Scientist: The target is a HicB family antitoxin from a type II toxin-antitoxin system, possibly just one domain. The site is an exposed strand edge and its neighbouring helix.

The target sequence: MVDQYSIRIHIEEVENGQYLATSDEIPGLIAQGRTIEEAMEIAHDVARRLLESYKEHGDPLPDGLRRAKPGIDLDIAVTA

The starting 67-residue minibinder: SEIEDKVRELMKKGKVSLYYIQEYIDEGVYPYLEVEPPPGAELSEEEIEILEEFLEEMREVLEELSQ

Computed backbone of the complex, before any changes:
Amino acid sequence: MVDQYSIRIHIEEVENGQYLATSDEIPGLIAQGRTIEEAMEIAHDVARRLLESYKEHGDPLPDGLRRAKPGIDLDIAVTA
Amino acid sequence: SEIEDKVRELMKKGKVSLYYIQEYIDEGVYPYLEVEPPPGAELSEEEIEILEEFLEEMREVLEELSQ
């Protein structure tokens, strides 16, 4: 069975020009960086580690991940 | 970077919310960025160009994360 889900991580500016990355879907996903790029990179690593931990311990993925879909008027995306 | 500072100003004004998305299909991960203006916010042509330039600047980062 194909397993498809997405993780949505909100990036916002906090004091002194730092950026906080959080996800409502994964409460333990918290990352902070001095630039948007740094916050994204740290959030990526944290997300990977959390997902690997779920797999290694046989824990189920959070239910909200399977239904995450952005509602946007302007959709700008970059993929590899 | 200078473009990141401009994006920060848009975020401070409440004109843009920035989301980093990781889409997982089986064992592959496909990261991308989305920008979302709040309802009723209108972006000028110049502001849209700022966001497009930012997303292009971040393209190499996203490619490295898509391993």

Colleague: All structures and effects on binding here are computed guesses, not measurements. The binder's first strand pairs with the target's backbone from Tyr5 to Ile11, while its two helices meet target residues including Glu13, Ile36, Met40 and His44.

Scientist: Does swapping isoleucine 21 to glutamine and leucine 65 to methionine weaken or strengthen the association?

Colleague: Weakens it, by prediction. Binder Ile21, on the first strand, lay against target Arg8, and Leu65, on the second helix, against target His44. The mutant cannot be placed reliably, so contacts offer no explanation.

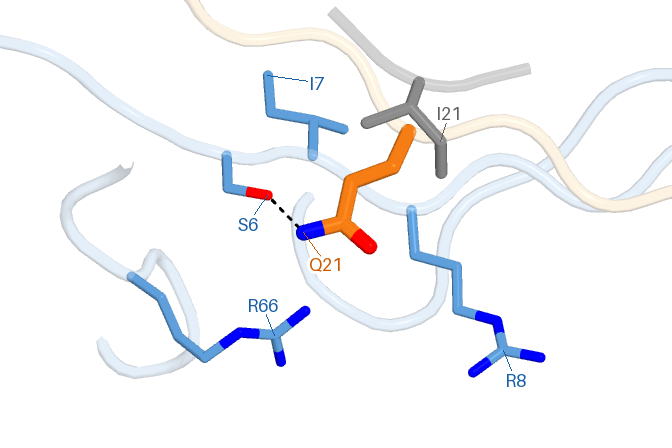
Isoleucine 21 to glutamine, old side chain gray and new orange, with target Ser6, Arg8 and Arg66 in blue. Dashes in these pictures mark polar contacts in a single prediction; some don't hold up in repeat predictions, and the text doesn't count them.

Scientist: If the starting design acquires isoleucine 25 to tyrosine and proline 37 to isoleucine, which way does binding move?

Colleague: Upward, in the prediction, making this the working design. The larger Tyr25 keeps the first strand's contact with target Gln4 and also reaches Ala68. Loop position 37 has no consistent contact either way, and binder Glu34 replaces Glu36 in a salt bridge to target Arg8. The ring's reach may help, but neither swap is isolated.

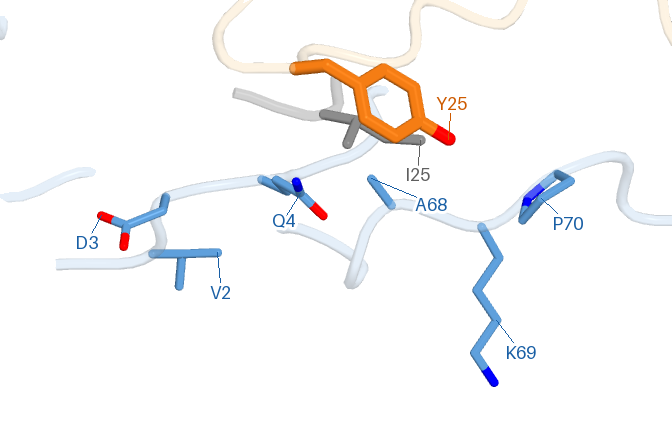
Isoleucine 25 to tyrosine, with target Gln4, Ala68 and Lys69.

Scientist: Is a mutant with valine 7 to serine, arginine 8 to leucine and phenylalanine 54 to alanine worse at binding?

Colleague: Yes, it is predicted to be far worse, with no dependable placement. On the binder's helices, Phe54 and, faintly, Val7 met target Ile36, while binder Arg8 met target Glu13 and Tyr19. Shrinking two hydrophobic residues may undermine both interface and fold.

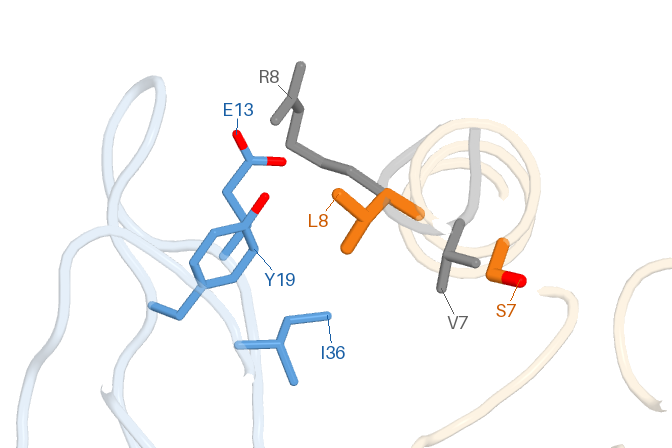
Arginine 8 to leucine and valine 7 to serine, with target Glu13, Tyr19 and Ile36.

Scientist: Do tyrosine 19 to glutamine and tyrosine 32 to phenylalanine weaken or strengthen binding?

Colleague: They weaken predicted binding. Binder Gln19 still meets target Arg8 and His10, even adding a hydrogen bond to the latter, and second-strand position 32 stays peripheral. Elsewhere, binder Lys12 loses its salt bridge to target Glu13 and Leu18 its packing against target Ile11, which may outweigh the gain.

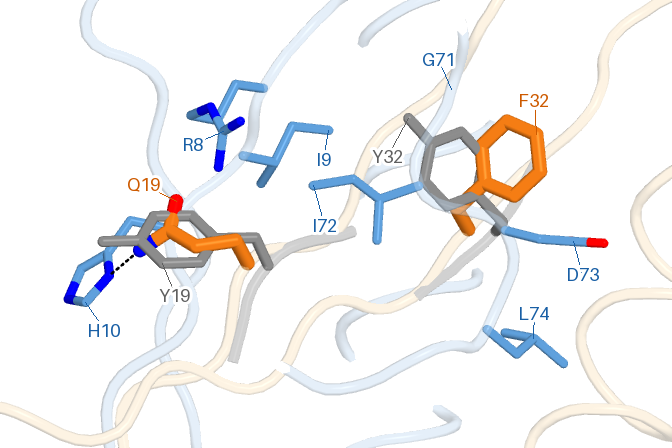
Tyrosine 19 to glutamine and tyrosine 32 to phenylalanine, with target Arg8, His10 and Ile72.

Scientist: Where would glutamate 34 to isoleucine and valine 61 to arginine take binding?

Colleague: Sharply downward, as modelled. Isoleucine cannot keep the second strand's salt bridge to target Arg8, and arginine puts a long, charged chain where helical Val61 touched target Glu37. Without a trustworthy pose, the cause stays open.

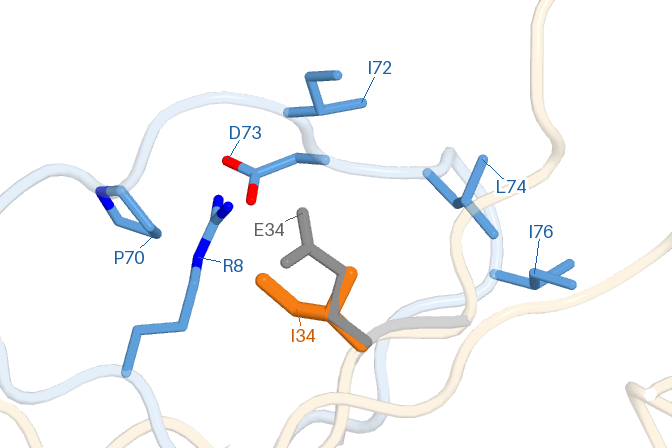
Glutamate 34 to isoleucine, with target Arg8, Ile72 and Leu74.

Scientist: Is binding worse with glutamate 4 to valine, tyrosine 20 to leucine and valine 61 to phenylalanine?

Colleague: No, it is predicted to be better, and all three join the working design. Strand residue Leu20 keeps target Ile9 and Met40 but gives up tyrosine's hydrogen bond to His44. Binder Phe61 reaches target Met40 as well as Glu37, while first-helix Val4 loses glutamate's hydrogen bond to the target's Ile36 backbone. More hydrophobic cover over Met40 plausibly repays those losses.

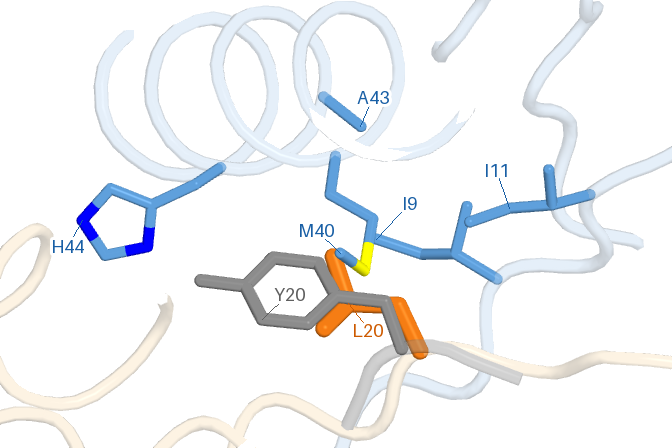
Tyrosine 20 to leucine, with target Ile9, Met40 and His44.

Scientist: Do leucine 18 to asparagine, tyrosine 19 to leucine and glutamate 36 to phenylalanine loosen or tighten the association?

Colleague: They are expected to loosen it greatly. Binder Leu18 paired with target Ile11 and rested on Ile36, a greasy spot that probably suits asparagine poorly. Binder Tyr19 covered target Arg8 through His10, while Glu36 was marginal. The mutant's own contacts are uncertain.

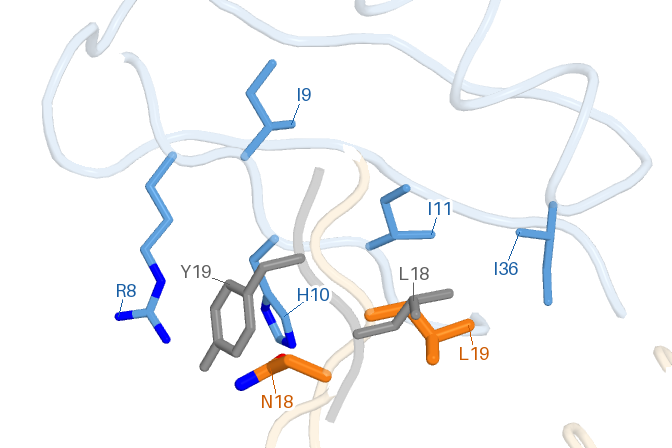
Tyrosine 19 to leucine and leucine 18 to asparagine, laid onto the earlier pose, with target His10, Ile11 and Ile36.

Scientist: With isoleucine 21 to glutamate and glutamate 34 to serine, which way does binding go?

Colleague: Probably nowhere; the prediction stays flat, and neither is kept. Binder Ser34 loses the salt bridge to target Arg8, but Glu21 bridges to target Arg8 and Arg66. One acid seems to stand in for another.

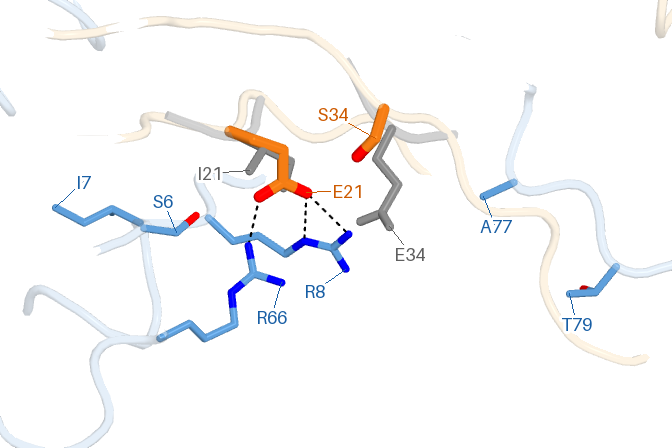
Isoleucine 21 to glutamate and glutamate 34 to serine, with target Arg8 and Arg66.

Scientist: Is the mutant with glutamate 23 to arginine and glutamate 36 to proline a poorer binder?

Colleague: Yes, by prediction. Strand position 23, previously marginal, gains a hydrogen bond to the target's Lys69 backbone, but binder Tyr25 loses its packing there. Loop position 36 still only grazes target Arg8. The contacts don't clearly explain the decline.

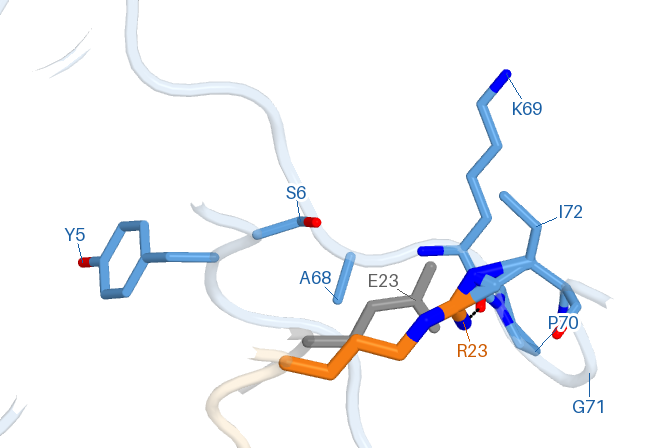
Glutamate 23 to arginine, with target Ala68 and Lys69.

Scientist: Do isoleucine 21 to threonine and glutamate 34 to leucine weaken or strengthen binding?

Colleague: They weaken computed binding greatly. The smaller Thr21 only brushes target Arg8, and Leu34 meets target Leu74 and Asp75 instead. Arg8 loses packing and its salt bridge with no replacement acid, a likely cause.

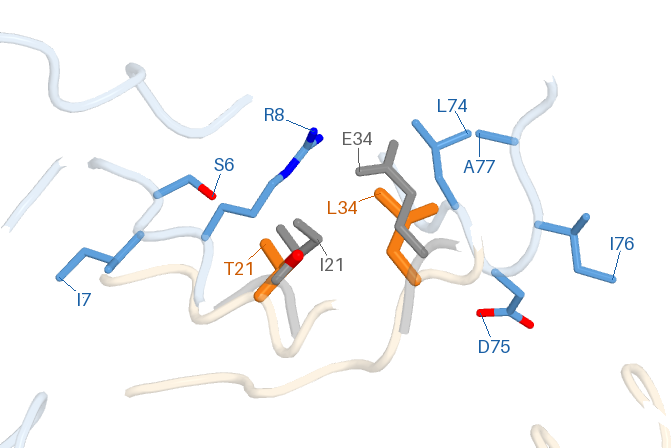
Glutamate 34 to leucine and isoleucine 21 to threonine, with target Arg8, Leu74 and Asp75.

Scientist: Suppose the working design gains tyrosine 19 to leucine, aspartate 26 to valine and methionine 58 to glutamine. Where does binding move?

Colleague: It is expected to stay level, so none carries forward. Binder Leu19 still covers target Arg8 and His10, loop position 26 remains peripheral, and helical Gln58 adds a hydrogen bond to target Glu37. Binder Glu36 takes over from Glu34 at target Arg8.

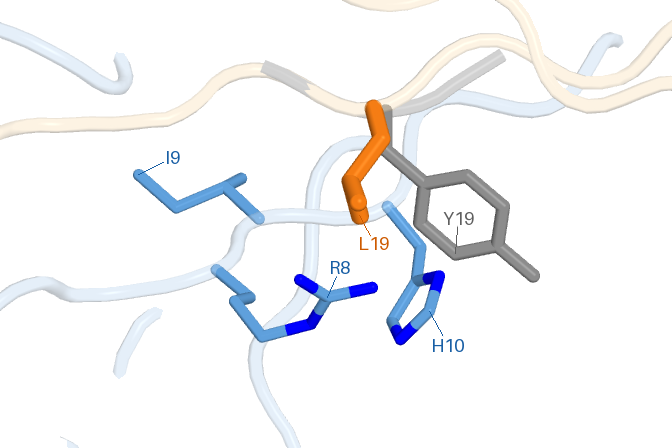
Tyrosine 19 to leucine, with target Arg8, Ile9 and His10.

Scientist: Is binding worse with lysine 12 to arginine and glutamine 22 to leucine?

Colleague: No, it is modelled as better, and both enter the working design. First-helix Arg12 forms a salt bridge with target Glu13, which lysine merely touched. Strand residue Leu22 loses a hydrogen bond to target His44 but packs against both it and Ile9. Charge pairing, hydrophobic burial or both could be responsible.

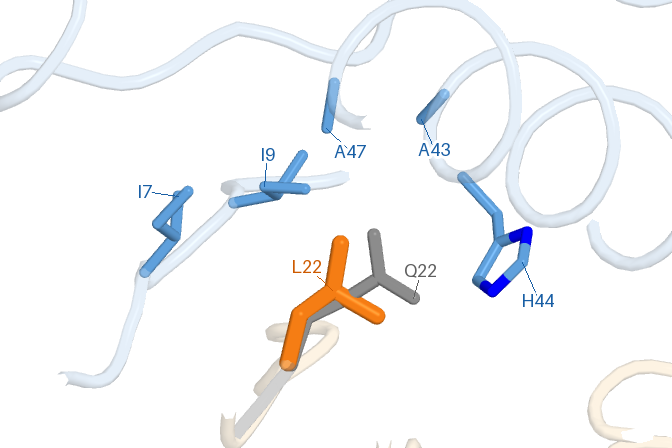
Glutamine 22 to leucine, with target Ile7, Ile9 and His44.

Scientist: Do isoleucine 21 to methionine, tyrosine 24 to arginine and glutamate 34 to lysine weaken or strengthen the association?

Colleague: They weaken it severely in the prediction, and the binder shifts. Strand residue Tyr24 covered target Tyr5, Ile7 and Leu51; arginine loses the last two and nears the target's likewise positive Lys55. Binder Met21 still touches target Arg8, but Lys34 cannot bridge to it. Both new charges look misplaced.

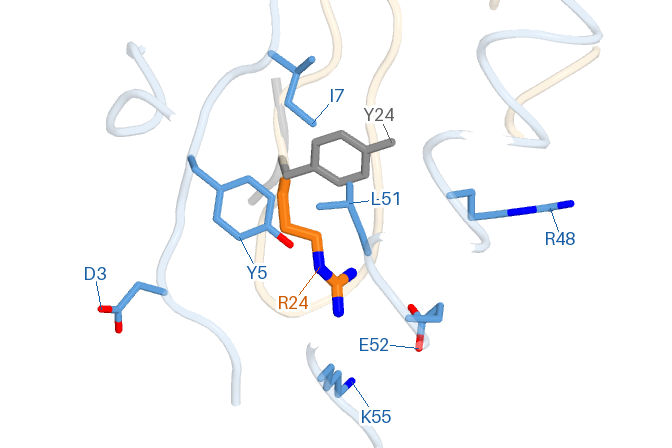
Tyrosine 24 to arginine, with target Tyr5, Ile7, Leu51 and Lys55.

Scientist: Which way would arginine 8 to lysine and tyrosine 25 to methionine move binding?

Colleague: Neither way, as computed, so the working design stands. Binder Lys8 keeps target Tyr19 and adds Ile36. Met25 trades tyrosine's contacts, including a hydrogen bond to target Lys69, for target Pro70. New backbone pairing between binder Val35 and target Ala77 may compensate.

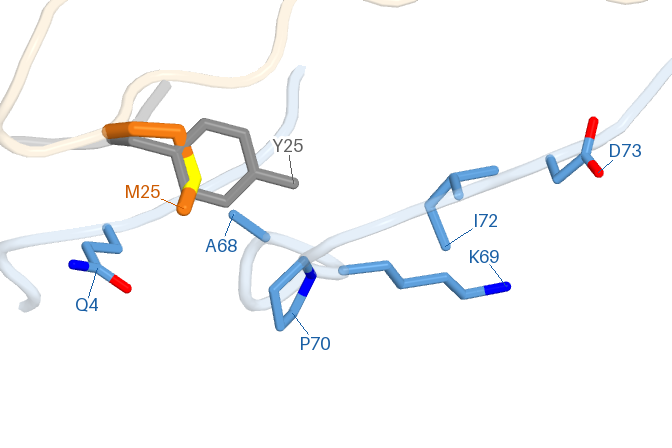
Tyrosine 25 to methionine, with target Gln4, Lys69 and Pro70.

Scientist: Does a mutant with isoleucine 21 to tyrosine and methionine 58 to histidine bind worse?

Colleague: Yes, that is the prediction. Tyr21 still meets target Arg8, and His58 adds a hydrogen bond to target Glu37. But the pose moves, costing binder Glu34 its salt bridge and Leu62 its contact with target Met40. Perhaps the rings fit awkwardly.

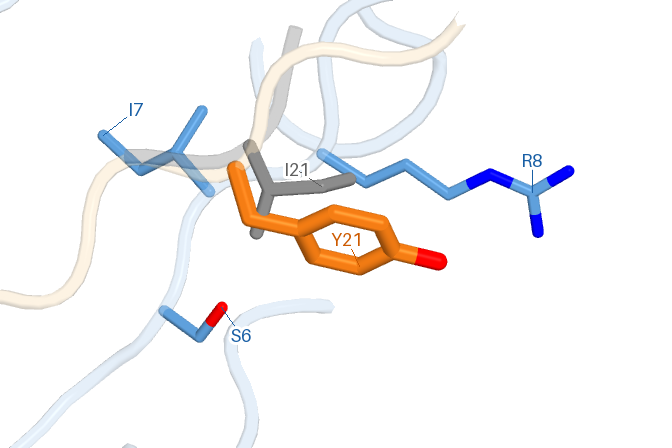
Isoleucine 21 to tyrosine, with target Ser6, Ile7 and Arg8.

Scientist: Do tyrosine 19 to tryptophan and leucine 22 to valine weaken or strengthen binding?

Colleague: Neither, as modelled, and they are not kept. Trp19 covers the same target stretch, Arg8 through His10. Val22 keeps the backbone pairing and exchanges target Ile9 and His44 for Ala47, apparently an adequate nonpolar alternative.

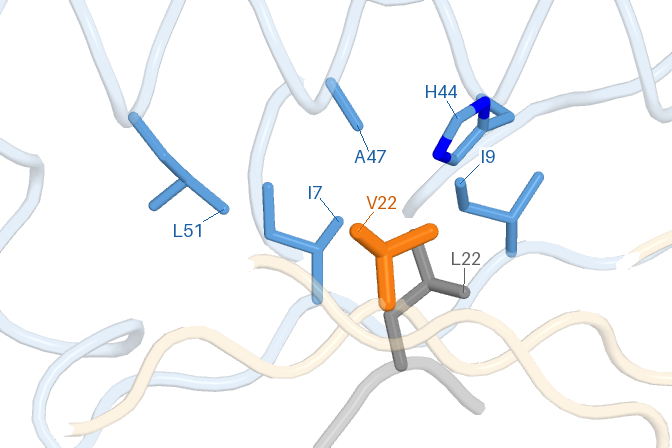
Leucine 22 to valine, with target Ile9, His44 and Ala47.

Scientist: Where does binding go with leucine 20 to valine, aspartate 26 to asparagine and leucine 62 to alanine?

Colleague: Downward, by prediction. Val20 packs against target Ile11 instead of Ile9 while retaining Met40, helical Ala62 scarcely reaches target Met40, and Asn26 makes no lasting contact. The binder shifts, suggesting that the shorter side chains underfill this hydrophobic patch.

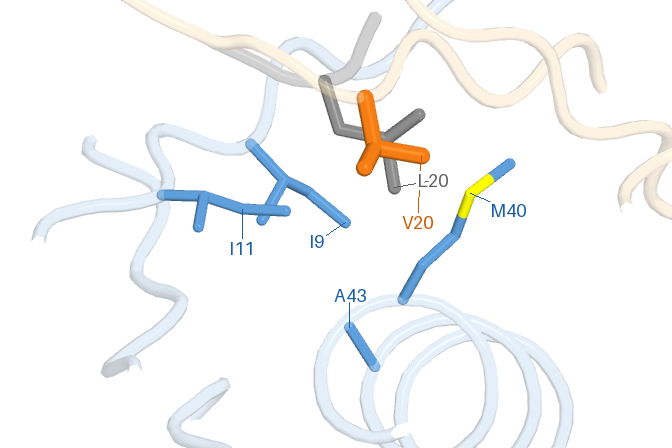
Leucine 20 to valine, with target Ile9, Ile11 and Met40.

Scientist: Which design is best overall?

Colleague: The one carrying Val4, Arg12, Leu20, Leu22, Tyr25, Ile37 and Phe61. It is predicted to bind far better than the start, with a confidently modelled interface.

Its sequence: SEIVDKVRELMRKGKVSLYLILEYYDEGVYPYLEVEIPPGAELSEEEIEILEEFLEEMREFLEELSQ

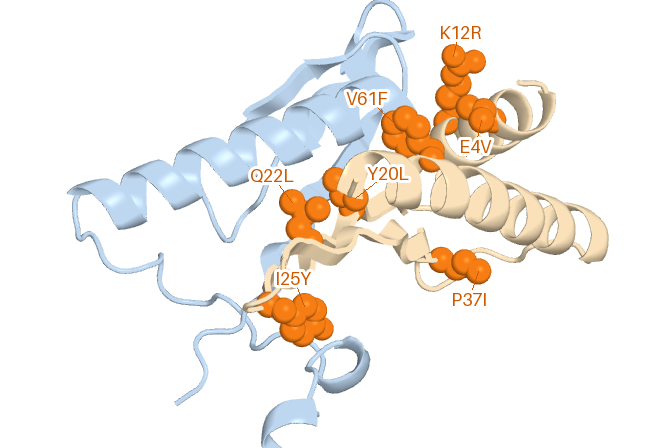
The final complex, target pale blue and binder pale orange, with side chains changed from the start as orange spheres.

Scientist: What does this target want from a binder?

Colleague: The predictions favor a strand whose positions 18, 20, 22 and 24 pair with target Ile11, Ile9, Ile7 and Tyr5 and carry hydrophobic side chains: leucines at 18 and 20, leucine or valine at 22, and tyrosine at 24. They also favor large nonpolar residues at binder 61 and 62 over target Met40, arginine at 12 facing target Glu13, and an acid for target Arg8, supplied from binder 34, 21 or 36. Binder positions 19 and 25 accept more than one bulky residue.

They disfavor leaving target Arg8 without an acid, placing positive charge at binder 24 or 34, and shrinking the hydrophobic residues around target Ile36 and Met40. An extra hydrogen bond does not guarantee a gain. Since every mutant combines swaps, each single-position preference remains an inference.